# Shaping a minibinder against ThiS

An arginine on a loop of the target stands at one edge of this binding site, a long, charged side chain beside strands rich in alanine and valine. The target is ThiS, a bacterial sulfur carrier protein, and the binder is a helical minibinder of 83 residues. Every structure and binding outcome here is computed rather than measured.

Target sequence: MRLIVNGRHQTRPDSCSVAALVAEITDAHRGVAVAVNGSVVPRSTWAQVGLADGDAVEVLTAAQGG

Starting binder: MNKEEFLDLLIEFINKQTRKYAKIIKEKGMTEKELDEAINEVREAAKILIKENGFKPEEVREELEALLAVMRKVLLKKIKANQ

Predicted structure:
């Protein structure tokens, strides 16, 4: 599976959830926002939302916007 | 409403605003300065929504700023693609 994460290409052998991807990128427990293909994904759904081949994912913390 | 449910409401608000500005960018374009002004307007509107739902803005400040950062990045990408 190929993703675009924060503007960089990644190749992954398996499907993954938004939760799994976020856990790889940051240890932050607060102030993290995730958008998939331009839409913010509610934190409460991260574990249930699967990523698909070609998805563009943005993972940002408050420090990066601020 | 608990904080988690409210944060989902805030996300819905941010997504609606993102779609609104994405349409403006597509139809007539937007400068980066205009984008920053729009983000500030959305921030102030979000603070009102936070208060209306019984929260203090500082209780969700980090979450709000992360959402605004994602919104800005999404829209800035669309501005650059439209040039």
């Amino acid at each position: 599976m190929r993703l675009i994460v924060n503007g960089r290409h990644q190749t992954r052998p398996d499907s993954c959830s938004v939760a799994a991807l976020v856990a790889e990128i940051t240890d932050a427990h607060r102030g993290v926002a995730v958008a998939v293909n331009g839409s913010v994904v509610p934190r409460s759904t991260w574990a249930q939302v699967g990523l698909a081949d070609g998805d563009a994912v943005e993972v940002l913390t408050a420090a990066q916007g601020g | 409403m608990n904080k988690e449910e409210f944060l989902d409401l805030l996300i819905e608000f941010i997504n609606k605003q993102t779609r609104k500005y994405a349409k403006i960018i597509k139809e007539k374009g937007m400068t980066e300065k205009e984008l920053d002004e729009a983000i500030n307007e959305v921030r102030e509107a979000a603070k009102i929504l936070i208060k209306e739902n019984g929260f203090k803005p500082e209780e969700v400040r980090e979450e709000l700023e992360a959402l605004l950062a994602v919104m800005r990045k999404v829209l800035l990408k669309k501005i650059k693609a439209n040039q």

Each round makes one change to the incumbent, the best design so far, and is judged against it.

## The arginine loop and the Gly38–Pro42 stretch

Round 1 puts aspartate in place of the binder's Glu63, a helix 3 residue that forms a salt bridge with target Arg30. Could this cost the binder some of its grip?

Prediction: No, the grip tightens, and Asp63 is carried forward. It trades the salt bridge for a hydrogen bond to the backbone of target Gly31. The shorter side chain probably holds its carboxylate at a better distance for this loop.

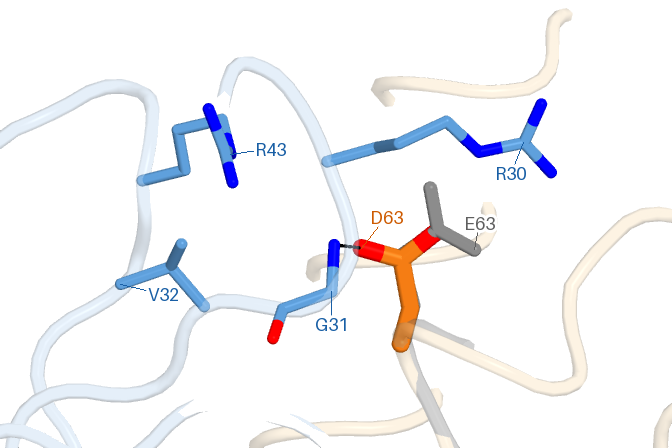
Aspartate (orange) in place of Glu63 (gray), with target Arg30, Gly31, Val32 and Arg43 in blue. Throughout, dashed lines are the polar contacts of just the one model drawn; only those that persist from model to model count as bonds in the text.

Round 2 tries lysine in place of Val74, which rests against target Gly38 from farther along helix 3. What is your verdict: tighter, looser or the same binding?

Prediction: Much looser. No reliable bound arrangement emerges, so there are no new contacts to inspect. A charge may be hard to accommodate so close to the target's backbone.

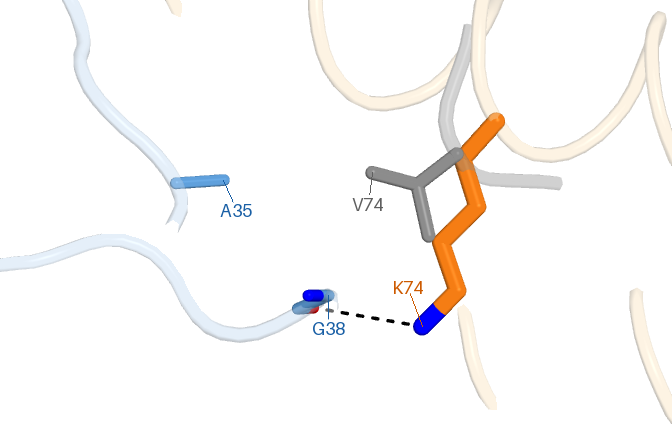
Lysine in place of Val74, near target Ala35 and Gly38.

Round 3 puts valine in place of Ile11, which touches target Val40 and Pro42 from helix 1. Does binding go up, go down or stay flat?

Prediction: Up, by a wide margin, and Val11 joins the incumbent. It touches the same residues, while binder Asn15 loses contact with target Ser39 and binder Leu67 with target Val40. A smaller side chain may let the helix settle better, though the contacts do not explain so large a gain.

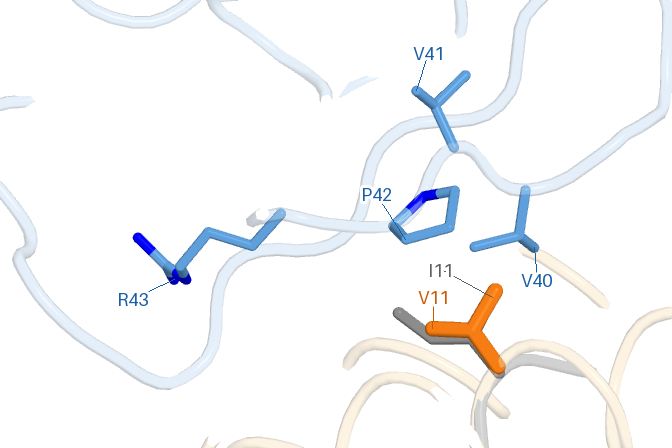
Valine in place of Ile11, beside target Val40 and Pro42.

## Helix 3 across the strands and their flanking loops

Round 4 places arginine where Leu67 lies against target Ala33. Could this weaken the binder's hold?

Prediction: Yes, the hold loosens greatly. Arg67 still meets Ala33 and adds a hydrogen bond to the backbone of target Val32. Binder Asn15 regains target Ser39, but binder Ala69 leaves target Leu60. The new bond probably cannot repay the cost of drawing a large charged group out of water.

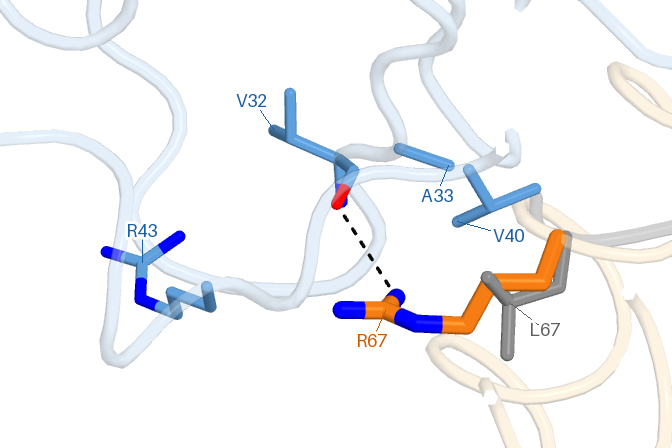
Arginine in place of Leu67, with target Val32, Ala33 and Val40.

Round 5 tries asparagine in place of Val74, the neighbor of target Gly38. Is binding tighter, looser or the same?

Prediction: Looser. Asn74 keeps the contact and hydrogen-bonds to the Gly38 backbone, while binder Ala69 loses target Leu60. Taken with lysine, this suggests that the spot prefers a nonpolar side chain, even when a polar one finds a partner.

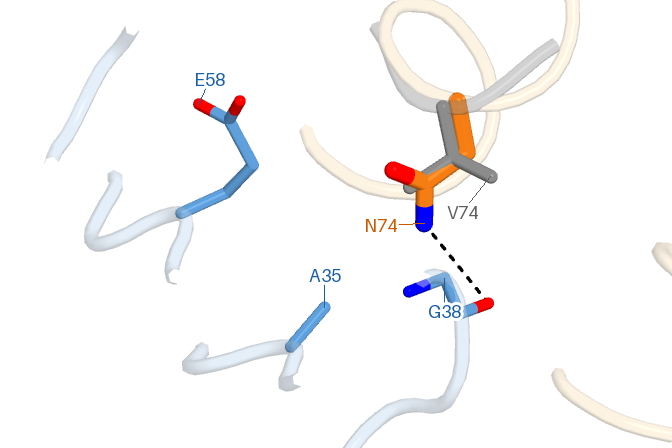
Asparagine in place of Val74, with target Ala35, Gly38 and Glu58.

Round 6 puts tyrosine in place of Val70, which sits among target Ala33, Ala35 and Leu60. Up, down or flat: where does binding go?

Prediction: Far down. The binder no longer takes a dependable position on the target. The helix probably runs too close to the strands here to admit an aromatic ring.

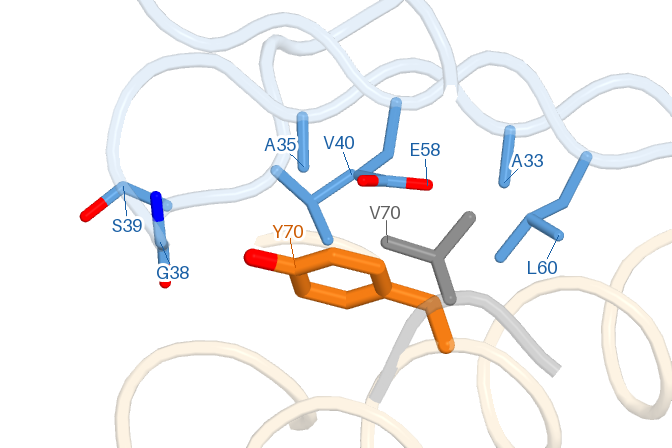
Tyrosine in place of Val70, with target Ala33, Ala35 and Leu60.

Round 7 brings aspartate in place of Glu62, which forms a salt bridge with target Arg30 and touches target Ala62. Could the shorter acid cost some grip?

Prediction: No, the grip stays about as before, and the incumbent keeps Glu62. Asp62 touches Ala62 but gives up the salt bridge. That pairing seems to contribute little, as is common where water competes for the charges.

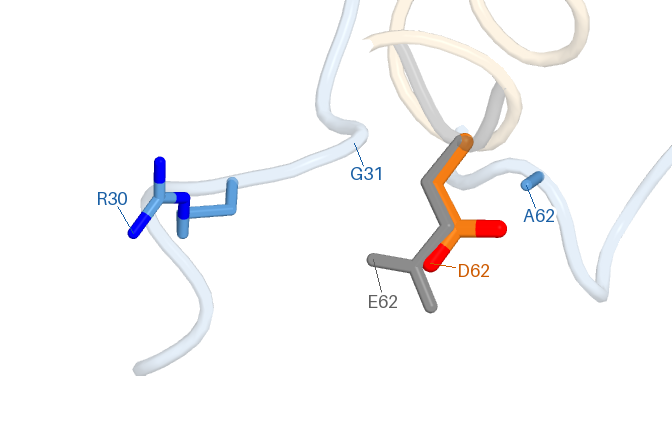
Aspartate in place of Glu62, near target Arg30, Gly31 and Ala62.

Round 8 sets alanine in place of Val70, over target Ala33, Ala35 and Leu60. Would you call binding tighter, looser or the same?

Prediction: Looser. Ala70 reaches only Leu60, and binder Lys73 loses its own contact with that leucine. Valine appears to fill a space that alanine leaves partly empty and tyrosine overfills.

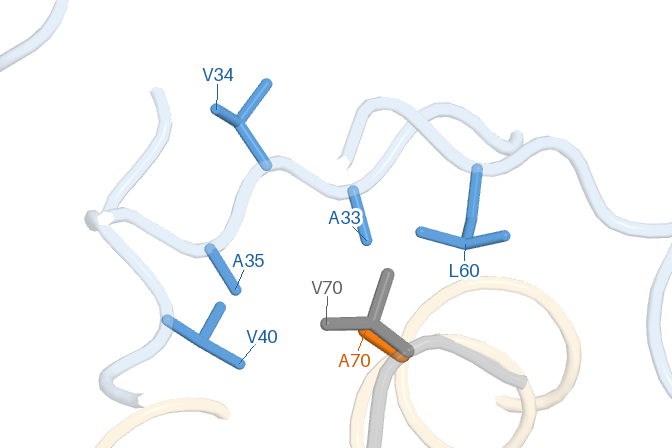
Alanine in place of Val70, with target Ala33, Ala35 and Leu60.

Round 9 puts glutamate in place of Ala66, which nestles against target Gly31, Val32, Ala33 and Thr61. Is the effect on binding up, down or flat?

Prediction: Sharply down. The modelled complex is too uncertain to show contacts. A space that suits a methyl group probably offers neither room nor enough water for a carboxylate.

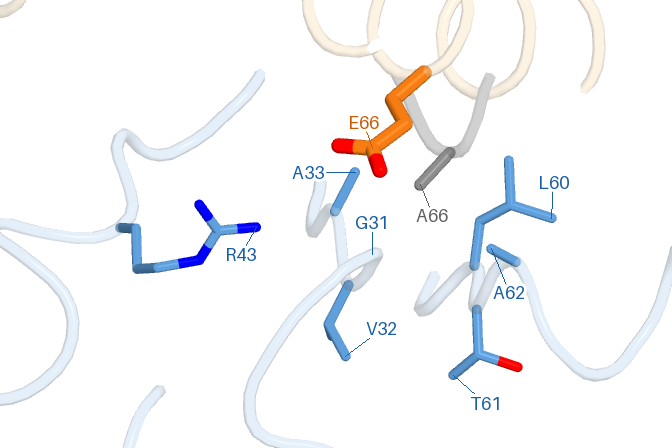
Glutamate in place of Ala66, among target Gly31, Val32, Ala33 and Thr61.

## Along the Gly38–Pro42 stretch

Round 10 tries leucine in place of Val11, which leans on target Val40 and Pro42. Could this loosen the grip?

Prediction: Yes, severely, and no trustworthy placement of the binder remains. Valine, isoleucine and leucine are all hydrophobic, so size and shape probably separate them, with the smallest fitting best.

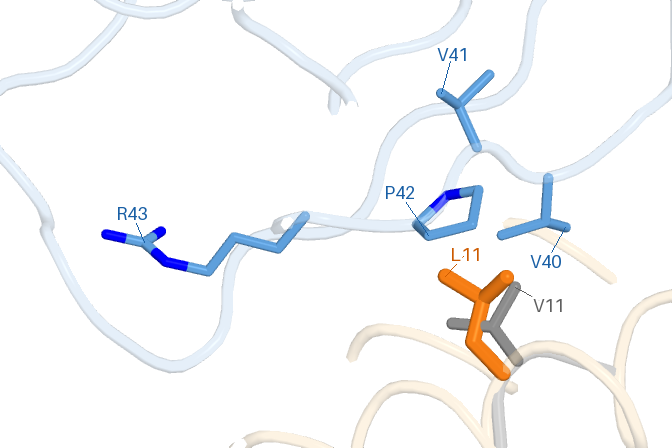
Leucine in place of Val11, with target Val40, Val41, Pro42 and Arg43.

Round 11 puts methionine in place of Val74, next to target Gly38. What is the verdict: tighter, looser or the same?

Prediction: About the same, so Val74 stays. Met74 touches target Ala35 as well as Gly38, but binder Val70 loses Ala35 and binder Ala69 loses target Leu60. The gains and losses may cancel, and the result fits a preference for nonpolar side chains here.

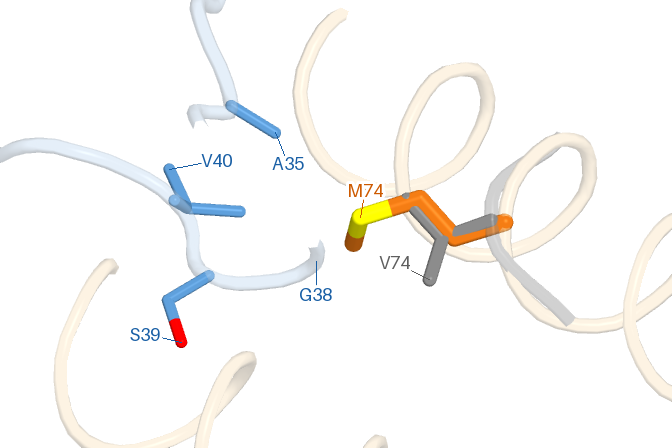
Methionine in place of Val74, near target Ala35 and Gly38.

## Around Leu60 and Thr61

Round 12 introduces isoleucine in place of Ala66, against target Gly31, Val32, Ala33 and Thr61. Does binding move up, move down or stay flat?

Prediction: Down. Ile66 keeps those neighbors and adds target Leu60, while binder Asn15 gains target Ser39 and binder Lys3 is no longer near the like charge of target Arg30. However, binder Asp63 loses its bond to Gly31, and binder Leu67 leaves Ala33. The extra bulk probably shifts the helix off its seat.

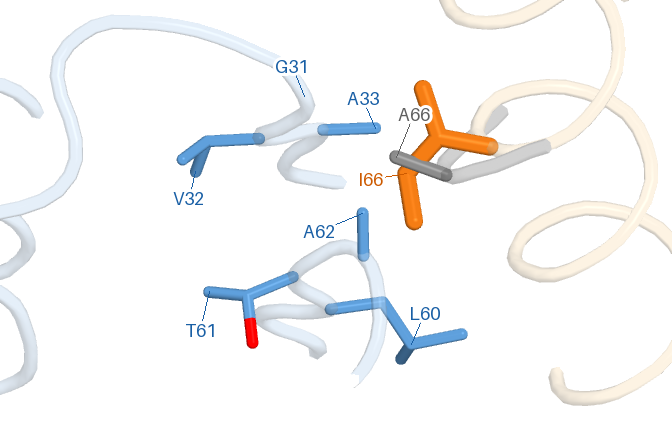
Isoleucine in place of Ala66, with target Gly31, Ala33, Leu60 and Thr61.

Round 13 puts glutamine in place of Ala69, which touches target Leu60. Could the binder lose some hold?

Prediction: Yes, the hold weakens. Gln69 hydrogen-bonds to the backbone of target Ala62 but leaves Leu60. A small nonpolar contact may be worth more here than a bond that ties down a flexible side chain.

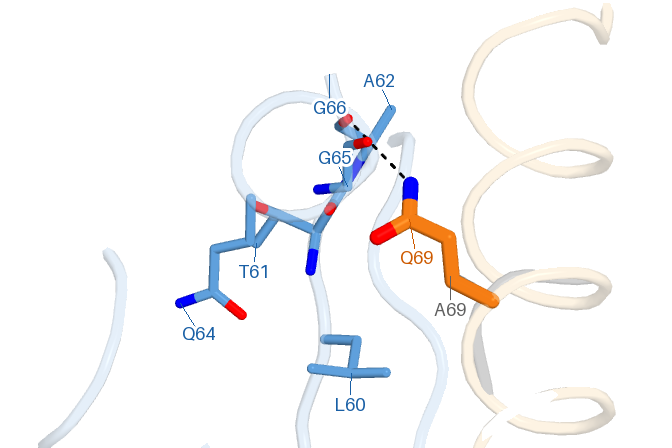
Glutamine in place of Ala69, near target Leu60, Thr61 and Ala62.

## Around Val40 and Ala33

Round 14 tries isoleucine in place of Thr18, a helix 1 residue that only grazes target Gly38. Tighter, looser or the same?

Prediction: Tighter, and Ile18 enters the incumbent alongside Val11 and Asp63. It brushes target Gly38 and Val40. More nonpolar surface at the rim may help, but such light contacts do not settle the reason.

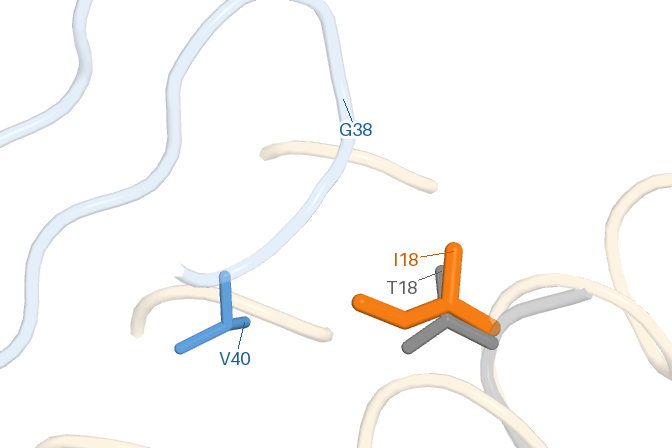
Isoleucine in place of Thr18, near target Gly38 and Val40.

Round 15 puts histidine in place of Leu67, which rests on target Ala33. Is binding up, down or flat?

Prediction: Roughly flat, and Leu67 stays. His67 also meets Ala33, although binder Ala66 loses its contact there. Histidine is shorter than arginine and can remain neutral, which may explain why it is tolerated.

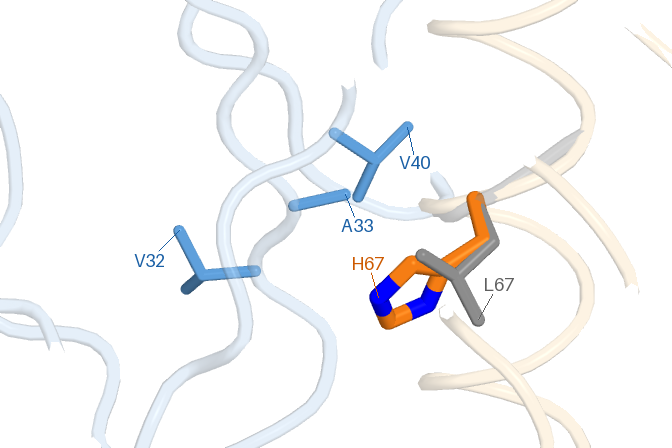
Histidine in place of Leu67, with target Val32, Ala33 and Val40.

Round 16 sets methionine in place of Ala66, amid target Gly31, Val32, Ala33 and Thr61. Could this change cost some grip?

Prediction: Yes, a great deal. Met66 drops Val32 and adds target Leu60 and Ala62. Binder Asn15 gains target Ser39, and binder Lys73 hydrogen-bonds to target Asn6. Yet binder Asp63, Leu67 and Val70 lose target Gly31, Ala33 and Ala35, respectively. As with isoleucine, a larger residue seems to displace its neighbors along the helix.

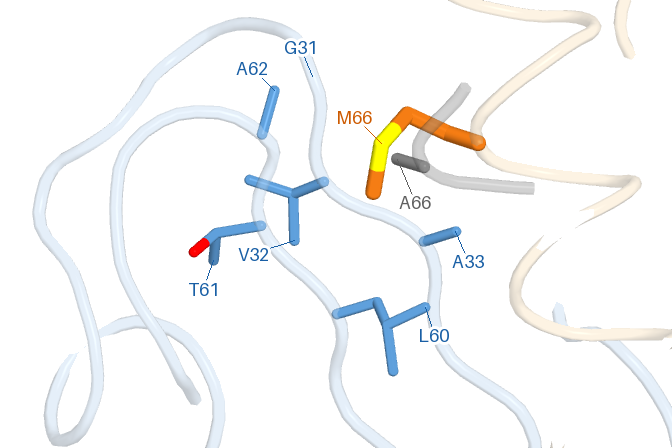
Methionine in place of Ala66, with target Gly31, Ala33, Leu60 and Ala62.

## From Pro42 and Ser44 back to the strands

Round 17 puts leucine in place of Val11, now with Ile18 present. The valine touches target Val40 and Pro42. Is the verdict tighter, looser or the same?

Prediction: Much looser. Leu11 reaches both residues, but binder Asp8 loses its hydrogen bond to target Ser44. The longer side chain may push this part of helix 1 out of position.

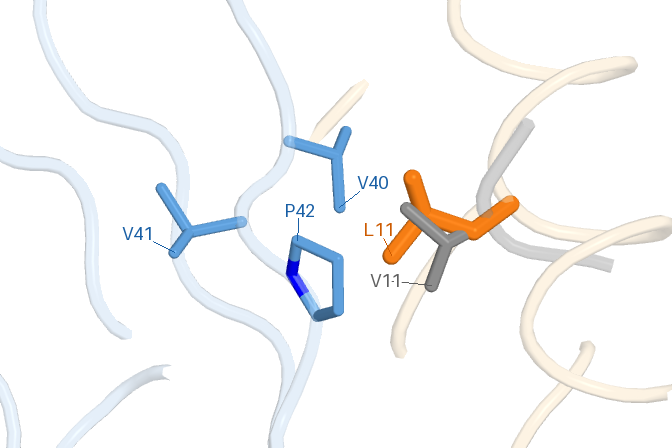
Leucine in place of Val11, beside target Val40, Val41 and Pro42.

Round 18 tries tryptophan in place of Asp8, the hydrogen-bond partner of target Ser44. Up, down or flat: how does binding respond?

Prediction: Down. Trp8 lies against target Pro42 and Thr45, and binder Glu4 now touches Ser44. The added packing apparently fails to make up for the lost hydrogen bond.

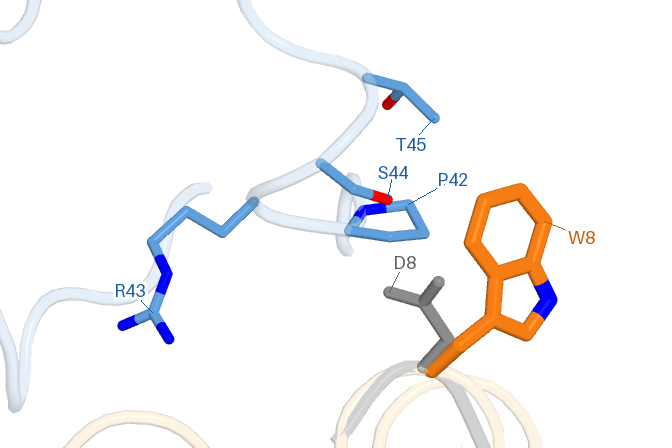
Tryptophan in place of Asp8, with target Pro42, Ser44 and Thr45.

Round 19 puts tryptophan in place of Val70, which contacts target Ala33, Ala35 and Leu60. Could the grip suffer?

Prediction: Yes, it loosens drastically, with no credible bound arrangement. As with tyrosine, the ring is probably too large for the gap between helix and strands.

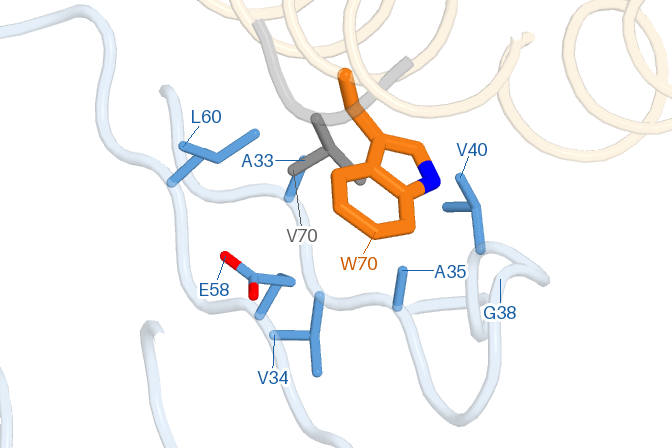
Tryptophan in place of Val70, with target Ala33, Ala35 and Leu60.

## The interface as a whole

The best design is the incumbent from round 14, which carries Val11, Ile18 and Asp63 and is predicted to bind far better than the start.

Final binder: MNKEEFLDLLVEFINKQIRKYAKIIKEKGMTEKELDEAINEVREAAKILIKENGFKPEEVREDLEALLAVMRKVLLKKIKANQ

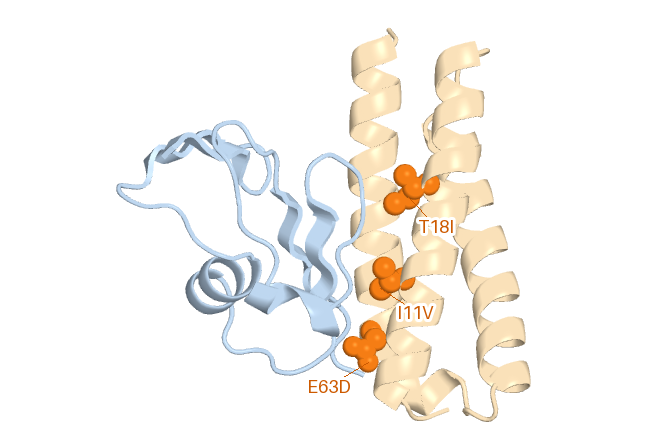
The final complex, with the target pale blue, the binder pale orange and the changed side chains Val11, Ile18 and Asp63 as orange spheres.

The predictions favor a helix lying close to the ThiS strands, with compact nonpolar side chains facing them. Binder Ala66 suits the space by target Gly31, Val32, Ala33 and Thr61, and binder Ala69 suits target Leu60. Binder Val70 covers target Ala33, Ala35 and Leu60 better than either alanine or an aromatic ring. There is more latitude at binder position 67, which takes leucine or histidine, and at 74, which takes valine or methionine. On helix 1, the predictions strongly favor valine at 11, against target Val40 and Pro42, and prefer isoleucine to threonine at 18.

Around this core they favor short acids with hydrogen-bond partners: binder Asp63 with the backbone of target Gly31, and binder Asp8 with target Ser44. Binder Asn15 also bonds to the backbone of target Val40, and binder Lys73 and Lys77 form salt bridges with target Glu58, though no round varies these positions.

The predictions disfavor extra bulk at binder positions 11, 66 and 70, and the charged residues tried at 66, 67 and 74. They also disfavor polar replacements at 69 and 74, where a new hydrogen bond comes at the expense of close nonpolar packing.